# Designing an antibody against a TrmB domain protein

The surface this antibody covers is a patch of helix and loop where acidic and basic side chains lie close to a leucine. It belongs to the transcription regulator TrmB N-terminal domain-containing protein from a Thermoprotei archaeon.

Target sequence: MGEKSMTIPTDENKNKRDIDKLQLIKCIYNLNDLDIKVYKALTELRGATVKELAEKLNYSRSSIQKSLYKLISHKLVERKKILGKRNYKYLYYPLPFTISPEIKKAAKEILGIEL

Starting antibody Fv: VH: QVQLTESGPGLVAPSQSLSITCTVSGFSLTDYDVHWVRQPPGKGLEWLVVIEDDGGTSYNSALKSRLSISKDNSKSQVFLKMNSLQTDDTAMYYCARFIGDDYWGQGTTLTVSS VL: DIELTQSPATLSVTPGDSVSLSCRASQSVRAYLHWYQQKSHESPRLLIKYANTRMSGIPSRFSGSGSGTDFTLSINSVETEDFGMYFCQQSYASPWTFGGGTKLEIK

Predicted starting complex, target first:
Amino acid sequence: MGEKSMTIPTDENKNKRDIDKLQLIKCIYNLNDLDIKVYKALTELRGATVKELAEKLNYSRSSIQKSLYKLISHKLVERKKILGKRNYKYLYYPLPFTISPEIKKAAKEILGIEL
Amino acid sequence: QVQLTESGPGLVAPSQSLSITCTVSGFSLTDYDVHWVRQPPGKGLEWLVVIEDDGGTSYNSALKSRLSISKDNSKSQVFLKMNSLQTDDTAMYYCARFIGDDYWGQGTTLTVSS
Amino acid sequence: DIELTQSPATLSVTPGDSVSLSCRASQSVRAYLHWYQQKSHESPRLLIKYANTRMSGIPSRFSGSGSGTDFTLSINSVETEDFGMYFCQQSYASPWTFGGGTKLEIK
């Protein structure tokens, strides 16, 4: 179900490279620290509800929801309705981030960063 | 201050029913789930049931036929009932708020003995 | 039901030793795995939530790691107040389940 939505790199070099990419995406999309924490938590949980994210990160549900909307608007997160016990629930999933060739070129030329 | 306090009968005969009340303070039952967990003497922890902020419930599958949970939001009380008690239901019974914040009651002992 | 198997059952150590406690799940719980400490005659206390998130007020010598089926609670330089029982608990699937526990005792 959520098992195929994203695979987290397992070795230390991949983890460092993913962190560098996240910091670049943070700047590109004007994300804040909470947005990055939410994305990382979704990767670790391989999908989560707002309630679960709020519990894991120690933030209010409203703050988590605002962050999720922002991440969805940037195609970094998607959501699916699931049938809950009484009401619909949304499960939020991280989407793989990709860096366009144009962004890779600009990062190398302007910032000296190889993506 | 967040507190949860269990109150129950202490000693009950086999085949009878248990009623335990969890009284909460410092938070509203409409905002938080409350769980019940038991621990037989000298043994591990067993999750029993949750009643969610919106009234939804989920039960331990092995015990579901004997358990029920309800709450009164205005009185800040959660009620656990267990039917057909056996001697192996002897345990400390806890109510708790789990995981996001960690609050447990002090527990109440139930002894099932003839 | 998801079974959680904790090992070892008992771990005898001298204060100052560093230790690792294992919890293995019978099927993946992703990162929905939590660690509790329980001292004699006390209610359990949550140490680590969601595999690796330390609760407020828990000393930095406690850390959690793992995902899927294999999880570890590490205690660097055990102190005398750390002796007691440690339980893992999963919240991935109903019914929620606890491991059988590991007793950390003075050698």

All structures and binding effects here are computational predictions, not laboratory measurements. Residues are numbered sequentially along each chain, without an antibody numbering scheme. Each round is compared with the current lead, initially the starting design.

## Round 1

Problem: Could heavy-chain D33->G boost affinity for the target?

Solution: No, predicted binding falls sharply. In the current lead, this CDR-H1 aspartate forms a salt bridge with target K51. Glycine removes the charge and loosens the backbone, either of which may explain why the variant has no reliable pose. D33 stays.

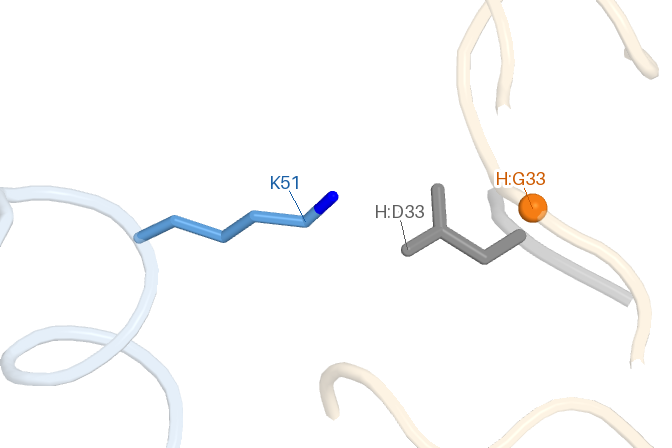
Heavy-chain D33->G is overlaid on the earlier pose, with the old side chain gray, the new residue orange and target K51 blue. These views use one predicted model apiece and draw its polar contacts as dashes; the description keeps to bonds found in a majority of the models.

## Round 2

Problem: Would the antibody bind better or worse after heavy-chain E52->I and light-chain R30->N?

Solution: Far worse, the prediction says. Heavy-chain E52, in CDR-H2, has no steady contact in the current lead. Light-chain R30, in CDR-L1, rests against target R46 and hydrogen-bonds to its backbone. The variant cannot be placed with confidence, and this round cannot separate the swaps. The pair is dropped.

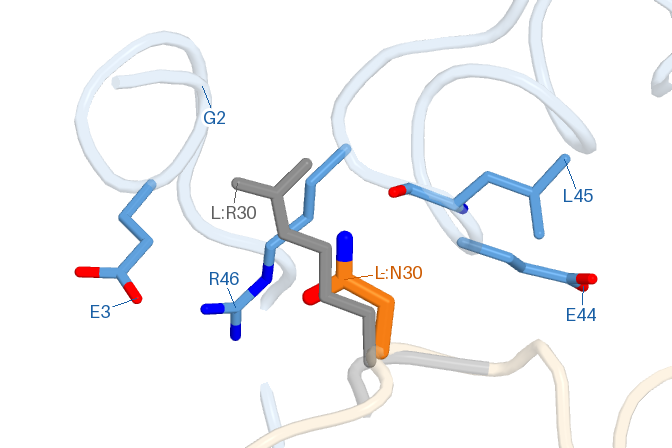
Light-chain R30->N is overlaid on the earlier pose near target E44, L45 and R46.

## Round 3

Problem: Do heavy-chain G56->D and light-chain R30->N cost us anything in binding?

Solution: No, they gain predicted binding. Heavy-chain G56, in CDR-H2, only grazes target R86. Aspartate hydrogen-bonds to the backbone of target K85 and R86, lies against K85 and forms a salt bridge with K89, a plausible match for this basic stretch.

Light-chain N30 stays against target R46, while its hydrogen bond moves from the backbone of R46 to that of L45. Heavy-chain E52 also gains a salt bridge with target K51. Neither swap is tested alone, and both enter the current lead.

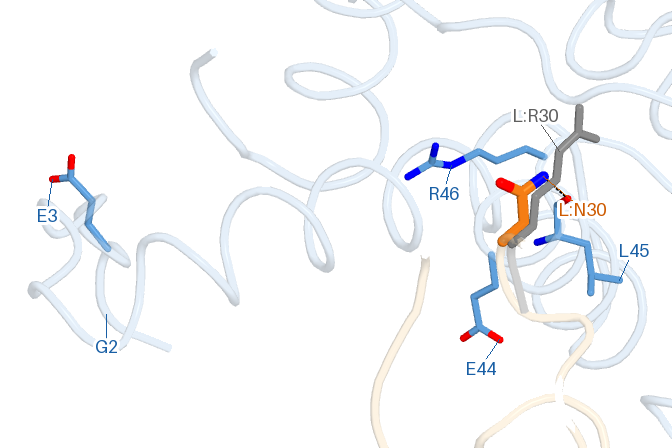
Light-chain R30->N appears with target E44, L45 and R46.

## Round 4

Problem: In what direction, if any, would heavy-chain E52->D and I99->T move binding?

Solution: Steeply downward, as computed. Heavy-chain E52 now pairs with both target K51 and K89, while I99, in CDR-H3, just brushes target E55. Aspartate keeps the charge but may be too short to reach both lysines. The smaller, more polar threonine could also contribute, and there is no dependable pose to settle it. Neither swap is kept.

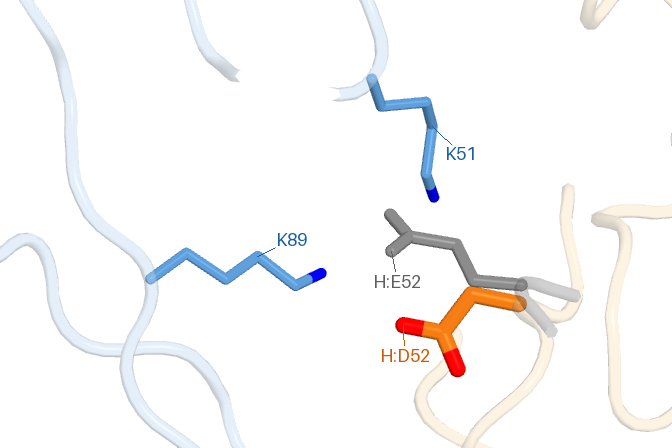
Heavy-chain E52->D is overlaid on the earlier pose near target K51 and K89.

## Round 5

Problem: How do heavy-chain F98->W and light-chain T53->I change binding?

Solution: They boost predicted binding. In CDR-H3, F98 has no lasting target contact, and the larger tryptophan only just reaches target E55. In CDR-L2, T53 hydrogen-bonds to target K56, whereas isoleucine packs against it. Lysine's long hydrocarbon stem can suit a nonpolar neighbor, though the gain cannot be assigned to either swap alone. Both are carried forward.

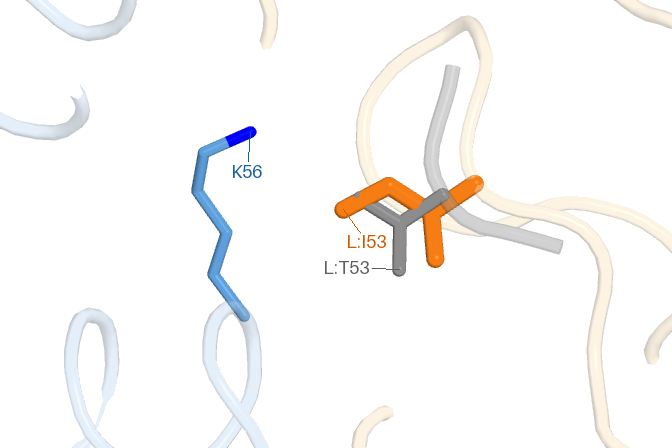
Light-chain T53->I appears with target K56.

## Round 6

Problem: Could heavy-chain Y32->S and light-chain Y50->H strengthen binding?

Solution: No, they are predicted to weaken it greatly. Heavy-chain Y32, in CDR-H1, makes no steady target contact. Light-chain Y50, in CDR-L2, lies across target L45, E55 and K56 and hydrogen-bonds to E55. Histidine may cover that patch poorly, while serine might unsettle its own loop. No convincing pose emerges, and both tyrosines stay.

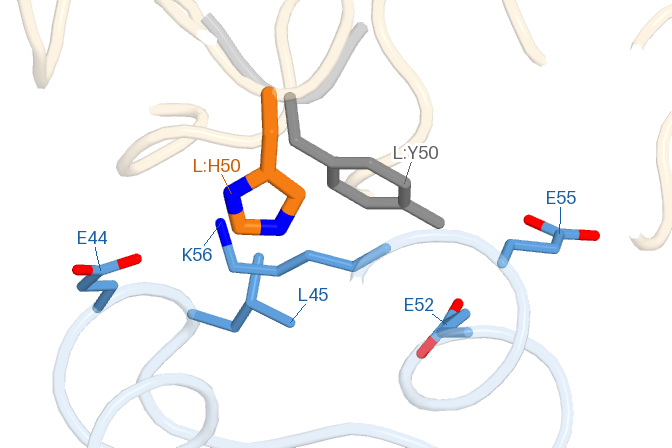
Light-chain Y50->H is overlaid on the earlier pose near target L45, E55 and K56.

## Round 7

Problem: Would binding be better or worse after heavy-chain D31->E?

Solution: Neither, it is expected to be similar. This CDR-H1 residue hydrogen-bonds to target R61 through its own backbone both before and after, which probably makes the extra side-chain length unimportant. The current lead keeps D31.

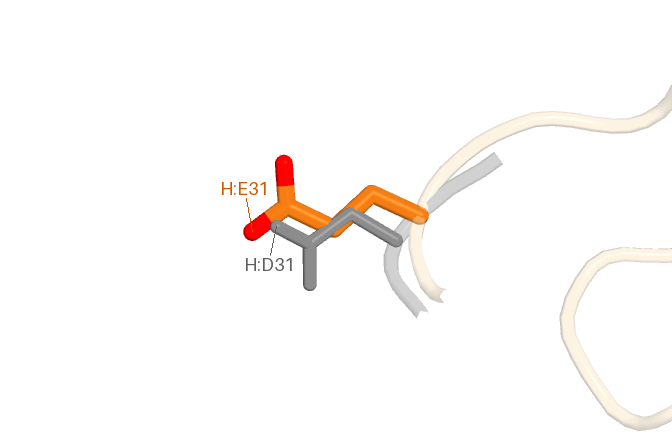
Heavy-chain D31->E appears with no target residue close enough to draw.

## Round 8

Problem: Does heavy-chain D54->S cost us anything?

Solution: Yes, much predicted binding is lost. This CDR-H2 aspartate hydrogen-bonds to target N87 and forms a salt bridge with K89. Serine can make hydrogen bonds but has no charge to offer the lysine, which may be why the variant finds no reliable pose. D54 stays.

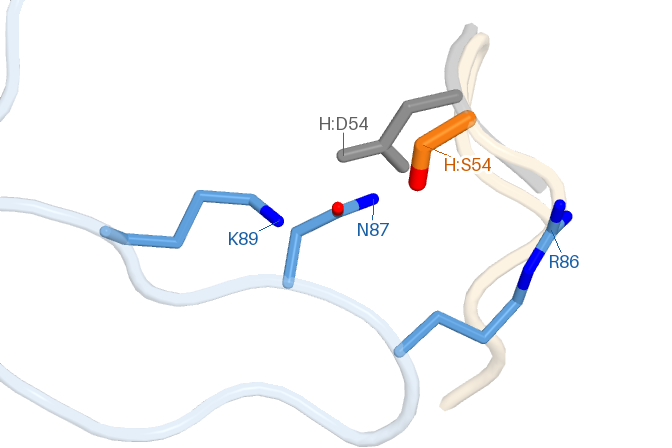
Heavy-chain D54->S is overlaid on the earlier pose near target R86, N87 and K89.

## Round 9

Problem: Which way, if any, would heavy-chain E52->P move binding?

Solution: Far downward in the prediction. Proline cannot replace glutamate's salt bridges with target K51 and K89, and it may distort CDR-H2. The variant's placement is uncertain, and E52 stays. This single swap supports the suspicion that losing the glutamate also hurts in rounds 2 and 4.

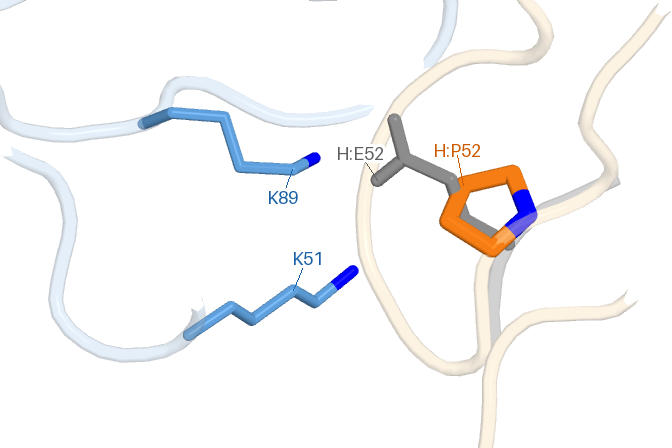
Heavy-chain E52->P is overlaid on the earlier pose near target K51 and K89.

## Round 10

Problem: Briefly, what does light-chain N30->Q do to binding?

Solution: It severely erodes predicted binding. N30 nestles against target L45 and R46 and hydrogen-bonds to the L45 backbone. Glutamine carries the same amide one carbon farther out, yet yields no trustworthy pose. The contacts do not explain so large a loss, since the starting design accommodates a longer arginine here. N30 stays.

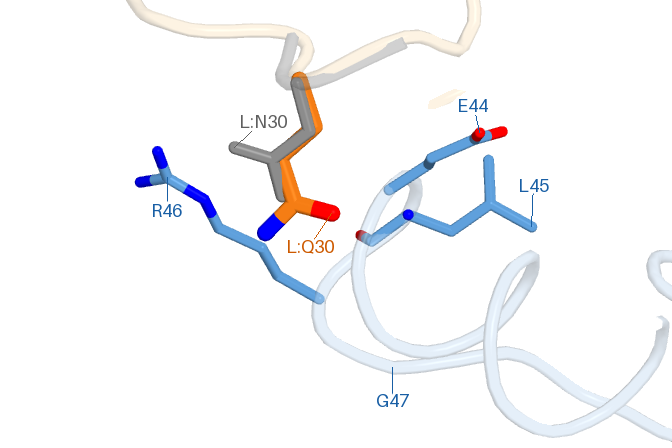
Light-chain N30->Q is overlaid on the earlier pose near target L45, R46 and G47.

## Round 11

Problem: Could light-chain Y50->G boost affinity?

Solution: No, computed binding drops sharply. Glycine gives up the ring that covers target L45, E55 and K56, along with the hydrogen bond to E55, and the variant cannot be placed reliably. Together with round 6, this suggests that the tyrosine anchors the light chain. Y50 stays.

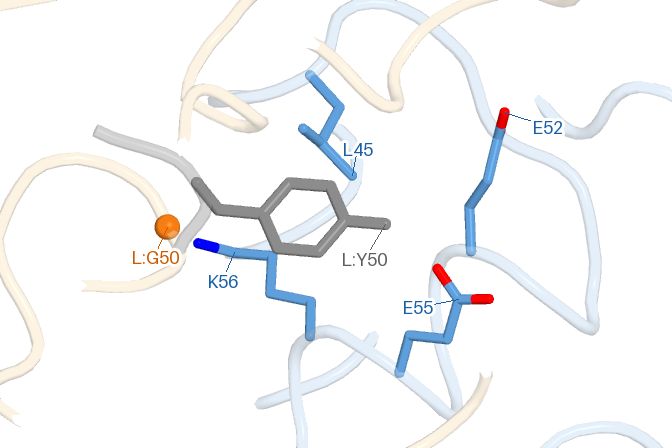
Light-chain Y50->G is overlaid on the earlier pose near target L45, E52, E55 and K56.

## Round 12

Problem: Would the antibody bind better or worse after light-chain Y32->R?

Solution: Better, as modelled. This CDR-L1 tyrosine sits against target L45 and E52, with hydrogen bonds to E52 and the G47 backbone. Arginine keeps the L45 packing and the G47 bond, adds a bond to the L45 backbone and forms a salt bridge with target E52. A positive group with several hydrogen-bond donors probably suits this mix of acid and backbone carbonyls.

The gain comes even though light-chain N30 loses its bond to target L45 and heavy-chain K64 approaches the like-charged target K85. R32 joins the current lead.

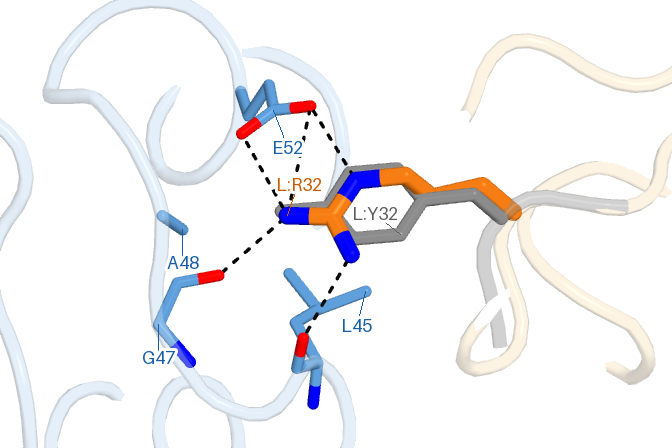
Light-chain Y32->R appears with target L45, G47, A48 and E52.

## Round 13

Problem: Does light-chain A93->S cost any binding?

Solution: No cost; predicted binding holds. Neither residue makes a steady target contact from this CDR-L3 position, so the added hydroxyl seems to have little to do. The current lead keeps A93.

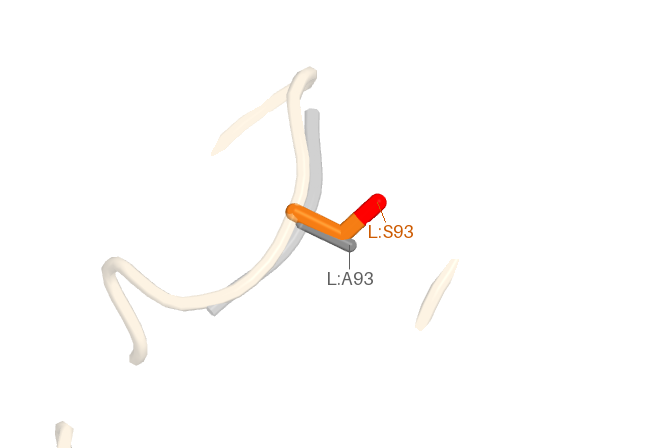
Light-chain A93->S appears with no target residue near enough to draw.

## Round 14

Problem: In what direction, if any, would heavy-chain D33->Y and D56->I move binding?

Solution: Sharply downward, by prediction. Tyrosine still leans on target K51 but loses the salt bridge. Isoleucine makes no steady contact, giving up those with target K85, R86 and K89.

Heavy-chain E52 also loses its salt bridges to target K51 and K89, and heavy-chain D54 its bridge to K89. The acids appear to work as a network, though each swap's share of the loss is unknown. Both are dropped.

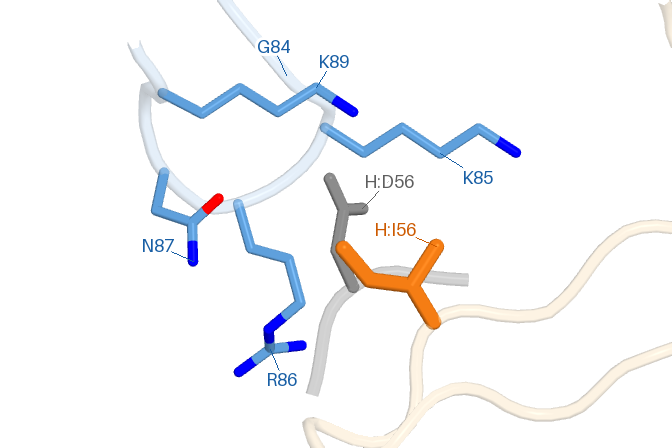
Heavy-chain D56->I appears with target K85, R86, N87 and K89.

## Round 15

Problem: In short, how does light-chain N30->D change binding?

Solution: It leaves predicted binding about as is. N30 now rests only against target R46. Aspartate keeps that contact, adds a salt bridge to R46 and touches L45. The cost of stripping water from the charges may offset the new pairing. The current lead keeps N30.

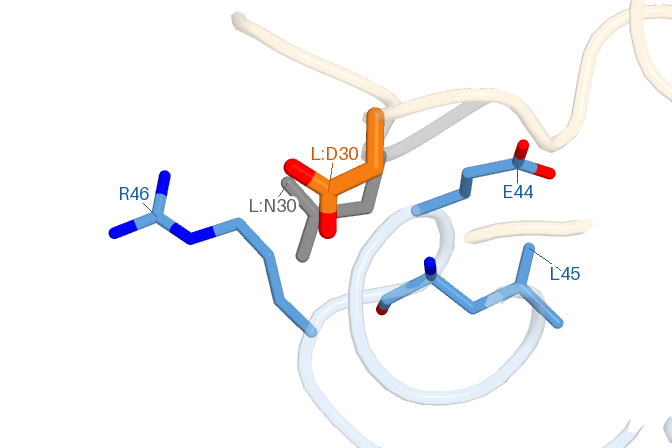
Light-chain N30->D appears with target E44, L45 and R46.

## What this target wants from a binder

The best design comes from round 12. It carries heavy-chain G56->D and F98->W with light-chain R30->N, Y32->R and T53->I. Its predicted binding is far better than that of the start, and confidence in its modelled interface is moderate.

Final design: VH: QVQLTESGPGLVAPSQSLSITCTVSGFSLTDYDVHWVRQPPGKGLEWLVVIEDDGDTSYNSALKSRLSISKDNSKSQVFLKMNSLQTDDTAMYYCARWIGDDYWGQGTTLTVSS VL: DIELTQSPATLSVTPGDSVSLSCRASQSVNARLHWYQQKSHESPRLLIKYANIRMSGIPSRFSGSGSGTDFTLSINSVETEDFGMYFCQQSYASPWTFGGGTKLEIK

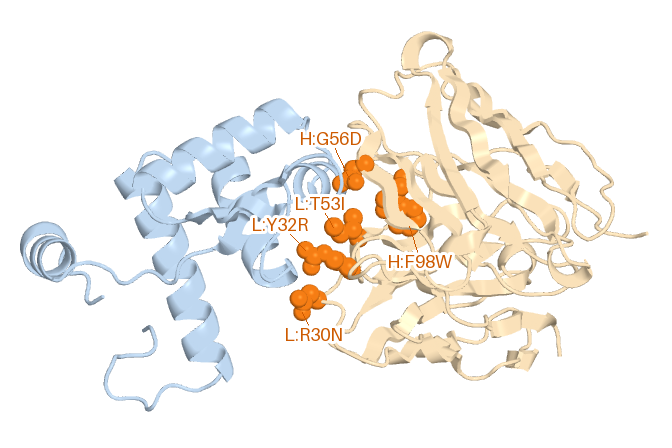
The final complex shows the target in pale blue, the binder in pale orange and the side chains that differ from the start as orange spheres.

On the heavy chain, the predictions favor a cluster of acids. D33, E52 and D53 pair with target K51, while E52, D54 and D56 pair with target K89. Heavy-chain D53 also reaches target R61, and D56 holds the backbone of target K85 and R86.

On the light chain, they favor tyrosine at 50 across target L45, E55 and K56, and arginine at 32 against target E52 and the nearby backbone. Position 30 accepts asparagine or aspartate. Nonpolar light-chain I53, against target K56, is favored in combination with heavy-chain W98.

The predictions argue against neutralizing the heavy-chain acids, shrinking light-chain Y50 or placing glutamine at light-chain 30. They show little gain from small changes to side chains that do not engage the target, as at heavy-chain 31 and light-chain 93.